# Designing a minibinder against a Flavobacterium RelE/ParE toxin

The target is a type II toxin-antitoxin system RelE/ParE family toxin from Flavobacterium.

Target sequence: MESKIIWSIDALKQLEDIHFFILFESKSISIADKVIDKIFESTAVLKTNPEIYKLDKLKTKNDGTFRTYFVYDFQISYRINTNIIQILRVRHNSRKPKDLK

Starting binder: PRRLRRLARRLLRRYARLPDFDPFQLQFALQQLQADDDDPDDPFGIFPPDYDDPNTTFIVLNATSPKDKILFRAIIYVLYLKRLAAQ

Structure prediction before any mutation:
Amino acid sequence: MESKIIWSIDALKQLEDIHFFILFESKSISIADKVIDKIFESTAVLKTNPEIYKLDKLKTKNDGTFRTYFVYDFQISYRINTNIIQILRVRHNSRKPKDLK
Amino acid sequence: PRRLRRLARRLLRRYARLPDFDPFQLQFALQQLQADDDDPDDPFGIFPPDYDDPNTTFIVLNATSPKDKILFRAIIYVLYLKRLAAQ
């Protein structure tokens, strides 16, 4: 049985911040949509391979359930909770996203 | 911004017509997104908050579900429109 993917409100707001930033920089809703689609689609593998990415070393009290990975310059942090994958945070790397084009 | 408002309404209508549509899930998600607009909790930005807050609210969005992709995009557009209205 596949795991269920749930997104925190904070992660969705952070993803909208990313969408707004890309839209503002590129003047293209198509580019902004493509970036957030890529991040959204990147979570699909977690349903079947939840431990595919490394443990989040910066997370205090990590009991082996907090993991992180990158899509472009964006870091996704998630937690494995039984049959539920919780997308907890999407943060922009300190680099500027001009490399997206 | 008028184009994005039309897009968001179109996505919400499309999502609402799907056979597995759950109107309570959509209403709940929109209510949770609205409630945080009054919170000035990130004016300092000095410490990244611990991202495992046990009181946080979650929305089911499976990347392999065409229904959930429509809802996902609609949520992002609604959040963007709220950002514009607050400025």

Every structure and binding verdict here comes from computation, and none from experiment.

## 1. Are lysine in place of Arg73, phenylalanine in place of Tyr80 and histidine in place of Arg83 a predicted upgrade?

Yes, they are an upgrade on the starting design. All three sit in the binder's third helix. Lys73 keeps arginine's salt bridges to the target's Asp33 and Asp37. Phe80 leaves the target's Glu16 but stays against Phe20 and Leu23, a greasy patch that plausibly has little use for a hydroxyl. His83 trades salt bridges with the target's Glu16 and Asp17 for a hydrogen bond to Glu16, still touching Phe20.

The credit can't be divided among them. This mutant becomes the parent, the best design so far, on which further substitutions are made and judged.

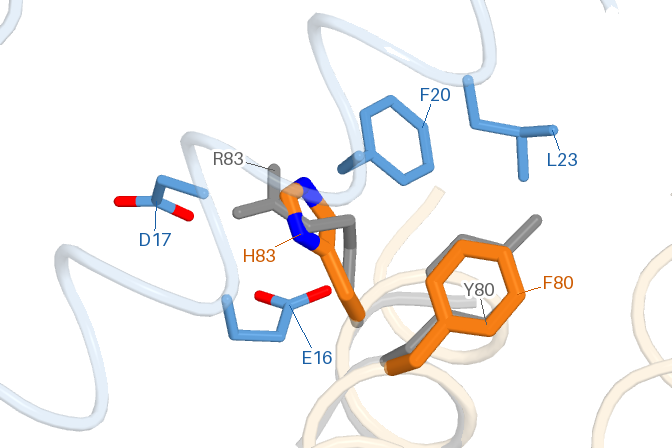
Phenylalanine in place of Tyr80 and histidine in place of Arg83, with old side chains gray, new ones orange and the target's Glu16, Asp17, Phe20 and Leu23 blue. The close-ups each come from a single predicted structure, whose polar contacts are dashed; the description keeps to bonds found in a majority of the models.

## 2. Do glutamate in place of Asp52, tyrosine in place of Phe72 and alanine in place of Leu79 enhance predicted affinity?

No, it is greatly diminished. In the third helix, Phe72 lies against the target's Leu12, Leu15 and Phe40. Tyrosine loses Leu12 and hydrogen-bonds to the target's Asp37 and nearby backbone, which may be poor compensation in so hydrophobic a site. Loop residue Glu52 switches its salt bridge from the target's Lys59 to Arg79, while the binder's Ala79 still meets the target's Glu16 with less bulk. The parent stays.

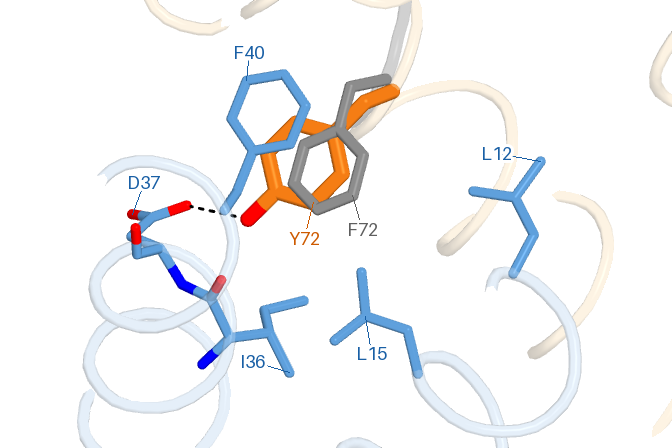
Tyrosine in place of Phe72, with the target's Leu12, Leu15, Ile36, Asp37 and Phe40.

## 3. Any predicted penalty from aspartate in place of Leu33, asparagine in place of Asp68 and arginine in place of Phe80?

Yes, a heavy one, and the mutant cannot be placed reliably on the target. In the parent, Leu33 of the second helix touches the target's Ile9 and Lys13, Phe80 covers its Phe20 and Leu23, and Asp68 only grazes its Phe40. Putting charges into two nonpolar contacts is a likely cause, though no new contacts can be trusted to confirm it.

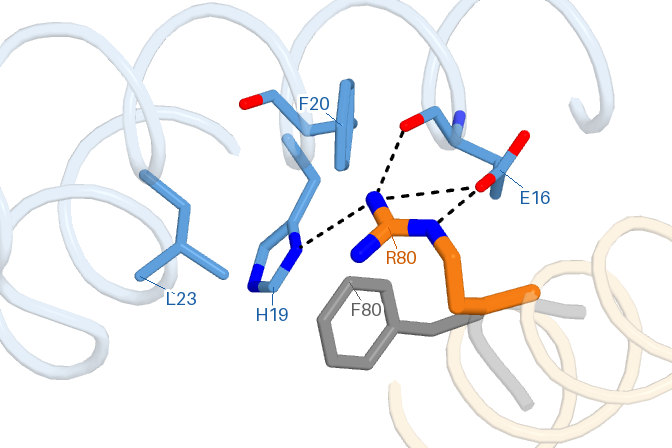
Arginine in place of Phe80, with the target's Glu16, His19, Phe20 and Leu23.

## 4. Up, down or flat: where do leucine in place of Ala63 and isoleucine in place of Leu79 take predicted binding?

Far down, again without a dependable binding arrangement. The binder's Ala63 sits in a loop against the target's Phe40, Glu41 and Ala44, where leucine may simply not fit. At position 79, beside the target's Glu16, isoleucine branches close to the backbone and generally suits a helix less well than leucine. Either could be responsible.

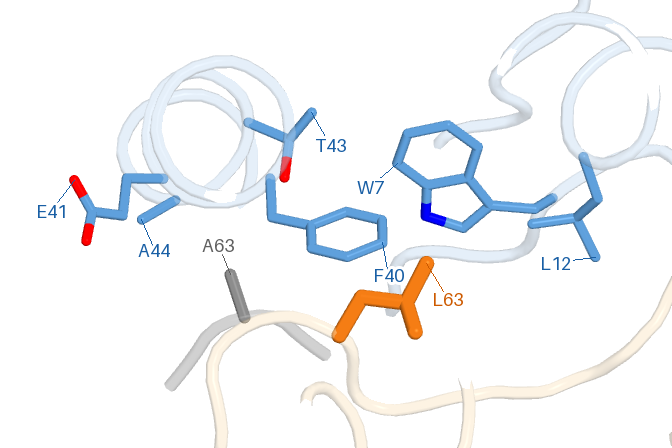
Leucine in place of Ala63, with the target's Trp7, Leu12, Phe40, Glu41, Thr43 and Ala44.

## 5. Are alanine in place of Leu7, glutamate in place of Asp36 and serine in place of Ala63 a predicted upgrade?

No, they are a sideways move. Ala7, in the first helix, no longer reaches the target's Ile29. Loop residue Glu36 loses the salt bridge to the target's Lys13 and remains near the like-charged Asp10. Ser63 keeps only the target's Phe40, while the binder's Ile76 picks up the target's His19. The lost contacts seem expendable here, and position 63 tolerates another small residue. The parent is unchanged.

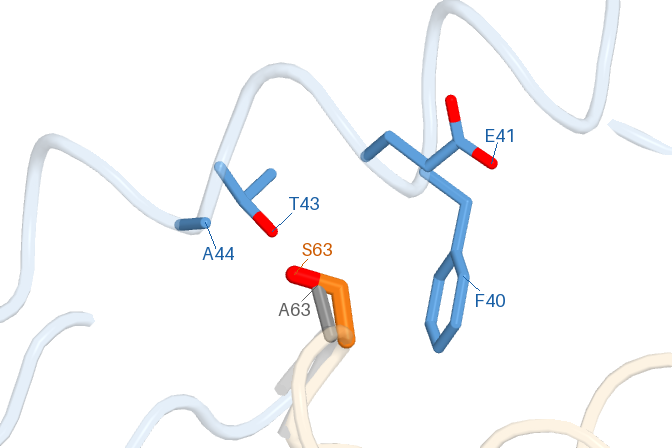
Serine in place of Ala63, with the target's Phe40, Glu41, Thr43 and Ala44.

## 6. Do histidine in place of Tyr51 and proline in place of Thr64 enhance predicted affinity?

No, it is comparable, and neither loop substitution is kept. Tyr51 lies among the target's Lys59, Phe66, Leu88 and Arg89, whereas histidine touches Asp10 instead. Pro64, like threonine, only brushes the target's Ala44. The contacts don't explain why leaving so extensive a site costs so little.

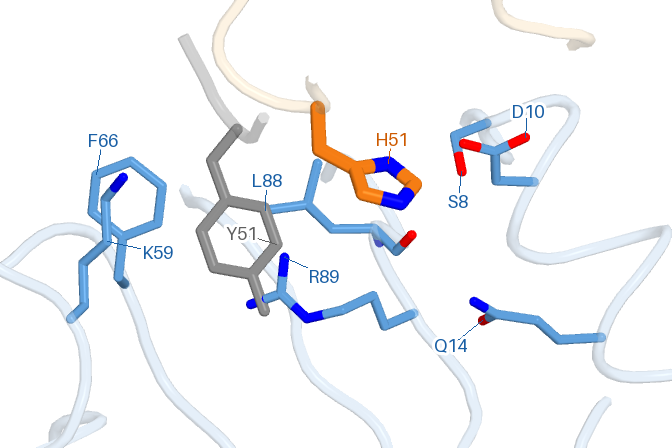
Histidine in place of Tyr51, with the target's Ser8, Asp10, Gln14, Lys59, Phe66, Leu88 and Arg89.

## 7. Any predicted penalty from alanine in place of Pro49, phenylalanine in place of Leu61 and methionine in place of Ile76?

Yes, a large one. Phe61, just past the binder's strand, retains leucine's backbone hydrogen bond to the target's Ile5 and its contacts with Trp7, Leu12 and Phe40. However, the neighbouring Asn62 loses its own bond to the target's Ile5, and Ala63 leaves the target's Glu41, suggesting that the ring crowds this loop. In the third helix, Met76 gives up the target's Ile36, which may also matter. Loop position 49 is marginal either way.

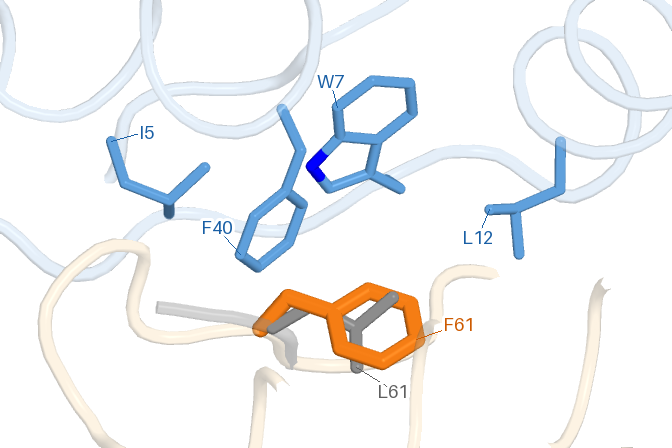
Phenylalanine in place of Leu61, with the target's Ile5, Trp7, Leu12 and Phe40.

## 8. Up, down or flat: where do arginine in place of Lys69 and isoleucine in place of Phe72 take predicted binding?

Down. In the third helix, Arg69 still touches the target's Phe40 but, despite keeping the charge, loses the salt bridge to Glu41. Ile72 meets the same target residues as phenylalanine, Leu12, Leu15 and Phe40, perhaps filling the space less fully. Farther off, the binder's Tyr51 slips from the target's Lys59 and Phe66. The parent stands.

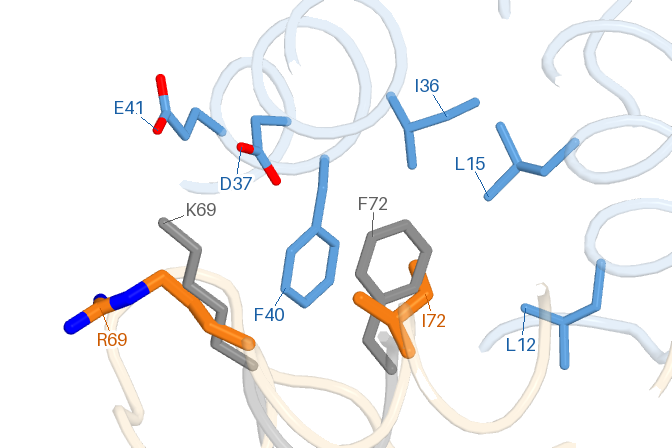
Isoleucine in place of Phe72 and arginine in place of Lys69, with the target's Leu12, Leu15, Ile36, Asp37, Phe40 and Glu41.

## 9. Are glutamate in place of Asp37, lysine in place of Pro49 and proline in place of Tyr77 a predicted upgrade?

No, they are a steep downgrade. Loop residue Glu37 preserves the salt bridge to the target's Lys13 and adds contact with Ile9, while Lys49 loses only a faint touch on the target's Arg89. Pro77 is the likeliest culprit: it removes tyrosine's hydrogen bond to the target's Asp33 and, lacking a backbone NH, probably distorts the third helix.

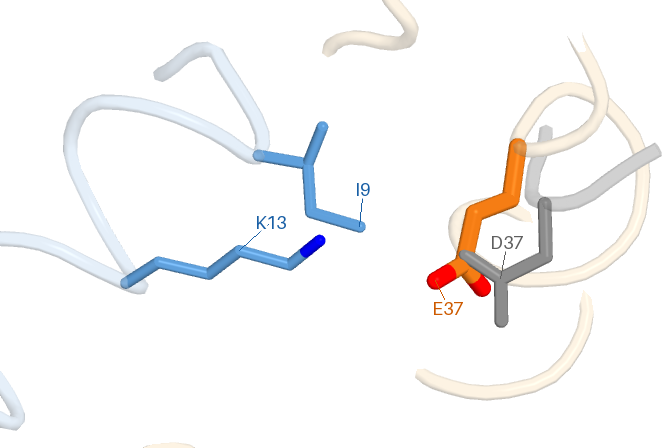
Glutamate in place of Asp37, with the target's Ile9 and Lys13 and the old binder overlaid on the new pose.

## 10. Do methionine in place of Pro1 and glutamate in place of Leu4 enhance predicted affinity?

Yes, it is enhanced, and this mutant becomes the parent. At the binder's N-terminus, Met1 brushes the target's Phe24, where proline made no lasting contact. Glu4 has less contact with the target's Leu23 than leucine did, and the binder's Ile76 gains the target's His19. These shifts hardly explain the gain, though glutamate often stabilizes the start of a helix and may do so here.

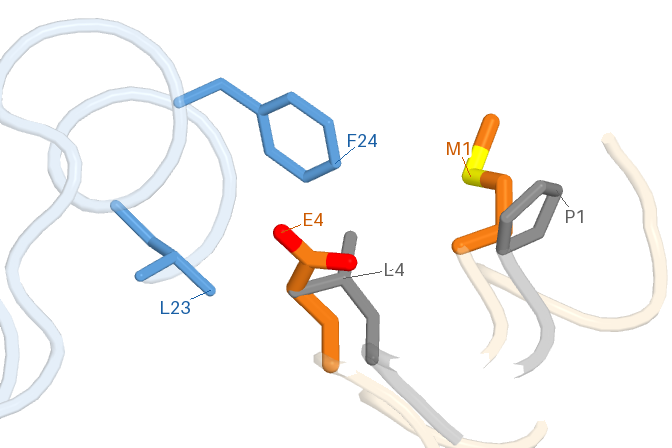
Glutamate in place of Leu4 and methionine in place of Pro1, with the target's Leu23 and Phe24.

## 11. Any predicted penalty from arginine in place of Leu7 and leucine in place of Phe21?

Yes, there is a penalty. Arg7 still touches the target's Ile29, but brings a charge to a nonpolar partner, and the binder's Ile76 loses the target's His19. Since alanine was tolerated at position 7, losing leucine is probably not the whole story. Loop position 21 has no persistent target contact with either residue, so any effect there would be indirect.

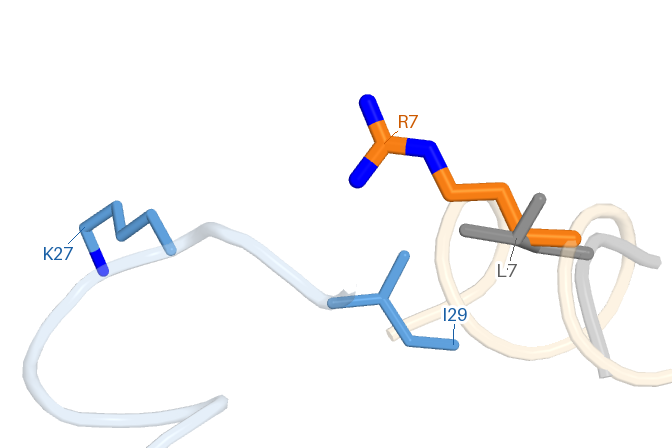
Arginine in place of Leu7, with the target's Lys27 and Ile29.

## 12. Up, down or flat: where do isoleucine in place of Tyr51 and methionine in place of His83 take predicted binding?

Sharply down. Tyr51 hydrogen-bonds to the target's Asp56 and nestles among Lys59, Phe66, Ser77, Leu88 and Arg89; isoleucine keeps only Leu88. Met83 remains against the target's Glu16 and Phe20 but cannot reproduce histidine's hydrogen bond to Glu16. Mutant 6 left the tyrosine site at little cost, so the change at position 83 deserves suspicion too.

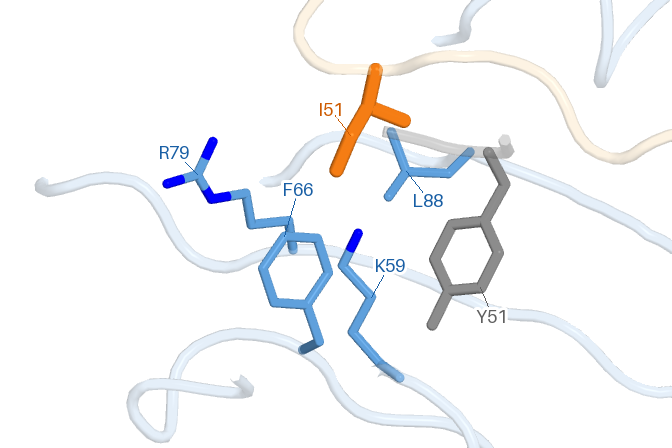
Isoleucine in place of Tyr51, with the target's Lys59, Phe66, Arg79 and Leu88 and the old binder overlaid on the new pose.

## 13. Are proline in place of Tyr51, glycine in place of Thr57 and arginine in place of His83 a predicted upgrade?

No, they are a downgrade. Pro51 drops out of the interface, and the adjacent Asp52 loses its salt bridge to the target's Lys59. Gly57, just before the strand, keeps the backbone hydrogen bond to the target's Ile9 but loses the side-chain contact. Arg83 restores the original salt bridges to the target's Glu16 and Asp17, evidently not enough to offset what may be a disturbed loop.

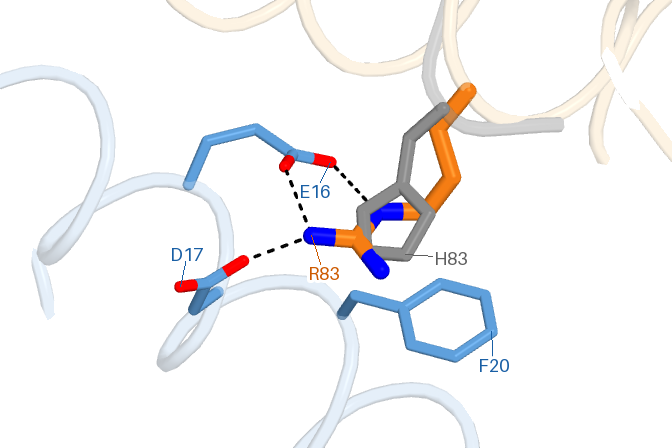
Arginine in place of His83, with the target's Glu16, Asp17 and Phe20.

## 14. Do methionine in place of Leu7, tyrosine in place of Ile59 and leucine in place of His83 enhance predicted affinity?

No, it is much diminished, and the binder shifts on the target. Tyr59, in the strand, keeps the backbone bond to the target's Trp7 and the contact with Leu12, but its bulk may force the move, in which the binder's Leu33 leaves the target's Ile9 and Lys13. Met7 loses the target's Ile29. Leu83 keeps the target's Phe20 but abandons Glu16, making this another poor result with a nonpolar residue there.

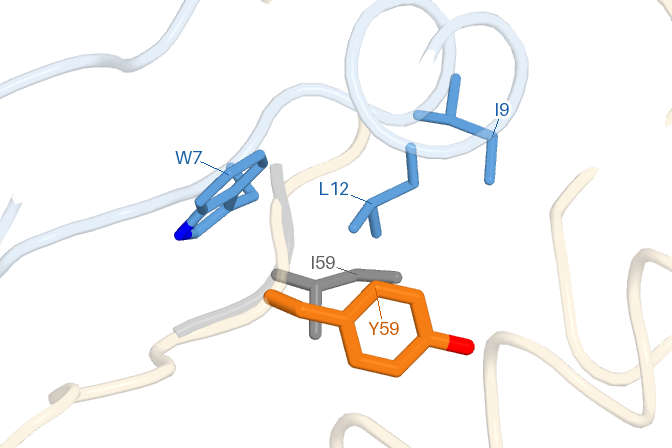
Tyrosine in place of Ile59, with the target's Trp7, Ile9 and Leu12.

## 15. Any predicted penalty from methionine in place of Ala8, glycine in place of Asp20 and aspartate in place of Thr64?

None; they bring a bonus, and this mutant becomes the parent. Met8 reaches from the first helix to the target's His19 and Ile29, which alanine did not engage. Asp64 turns a glancing loop contact into a salt bridge with the target's Lys47. Loop position 20 stays clear of the target, while the binder's Glu4 and Phe80 both gain the target's Phe24. Added nonpolar contact and a matched charge both plausibly help, though neither is tested alone.

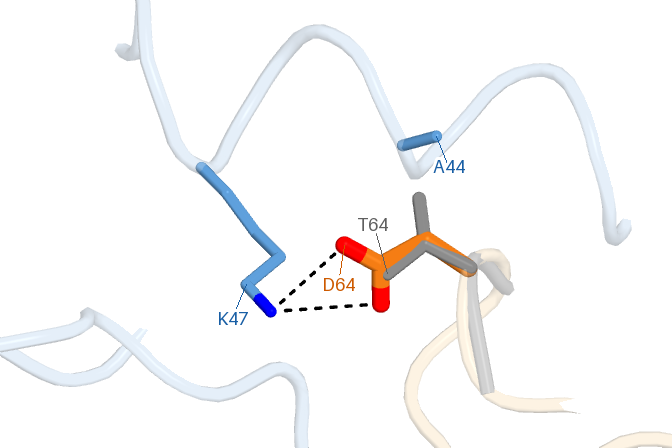
Aspartate in place of Thr64, with the target's Ala44 and Lys47.

## 16. Up, down or flat: where do glycine in place of Thr57, alanine in place of Val60 and aspartate in place of Asn62 take predicted binding?

Flat, so the parent stays. Gly57 keeps the bond to the target's Ile9, which needs only backbone atoms. In the strand, Ala60 merely skims the target's Ile6, where valine rested. Asp62 exchanges a hydrogen bond to the target's Ile5 backbone for a salt bridge with Lys47. Gains and losses may cancel, or each may be small.

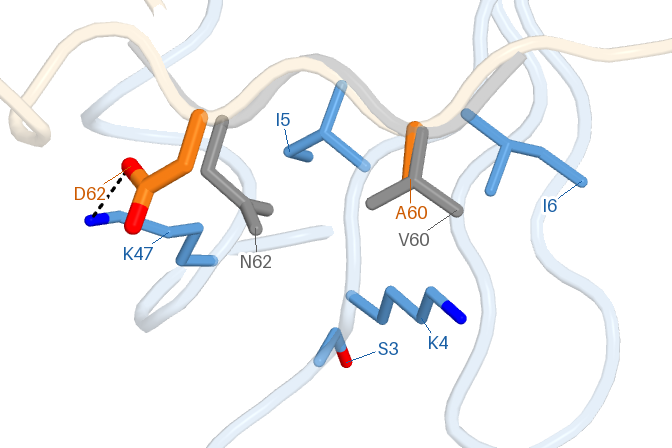
Aspartate in place of Asn62 and alanine in place of Val60, with the target's Ser3, Lys4, Ile5, Ile6 and Lys47.

## 17. Are leucine in place of Phe21 and alanine in place of Val60 a predicted upgrade?

No, they are a major downgrade. Ala60 again loosens its hold on the target's Ile6, this time with no new salt bridge from position 62. Leu21 stays off the target, yet the first helix rearranges, with Met8 leaving the target's His19 and Ile29 for Phe24. Both mutants carrying Leu21 fare worse, hinting that Phe21 supports the binder's own fold.

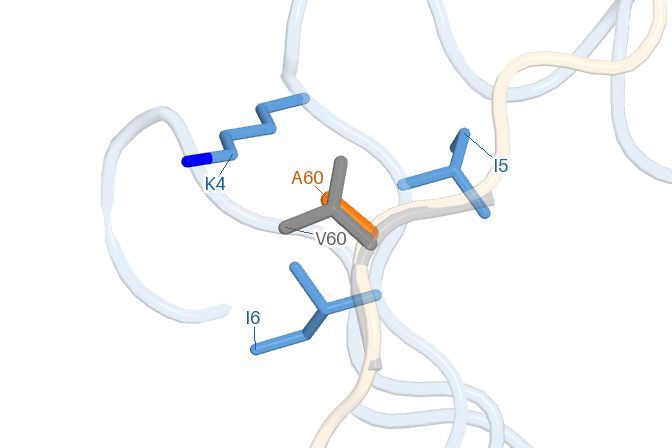
Alanine in place of Val60, with the target's Lys4, Ile5 and Ile6.

## What this target wants from a binder

The best design is mutant 15, which also carries the substitutions of mutants 1 and 10. It has a confidently modelled interface and is predicted to bind far better than the starting design.

Final binder: MRRERRLMRRLLRRYARLPGFDPFQLQFALQQLQADDDDPDDPFGIFPPDYDDPNTTFIVLNADSPKDKILFKAIIYVLFLKHLAAQ

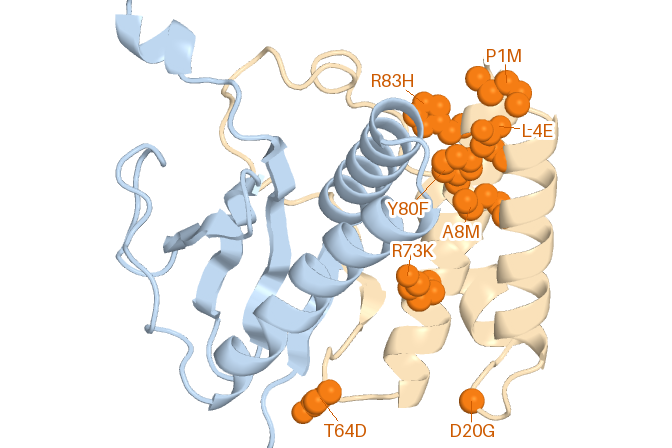
The whole final complex, with the target pale blue, the binder pale orange and side chains that differ from the start as orange spheres.

The predictions favor a binder that pairs backbone to backbone with the target's Ile5, Trp7 and Ile9 through residues 57 to 61, with Phe58 and Val60 over the target's Ile6. Beside this strand, they favor aliphatic Ile59 and Leu61 and a small residue at 63.

Along the third helix, they favor nonpolar Phe72 and Ile76 against the target's Leu15 and Ile36, and Phe80 on its Phe20, Leu23 and Phe24. The binder's Met8 extends this cover to the target's His19 and Ile29, and Leu33 covers the target's Ile9.

Around those patches, the favored polar partners are Lys69 for the target's Glu41, Lys73 for its Asp33 and Asp37, Tyr77 for its Asp33, His83 for its Glu16, Asp64 for its Lys47, and Asp50 and Asp52 for its Lys59. The binder's Tyr51 fills a broad site, although a histidine mutant does about as well.

Because substitutions always come in groups, the warnings are inferences. The predictions disfavor added bulk at 59, 61 or 63, charges at 7, 33 or 80, replacing Phe72 or Phe21, a nonpolar residue at 83, and proline within the third helix.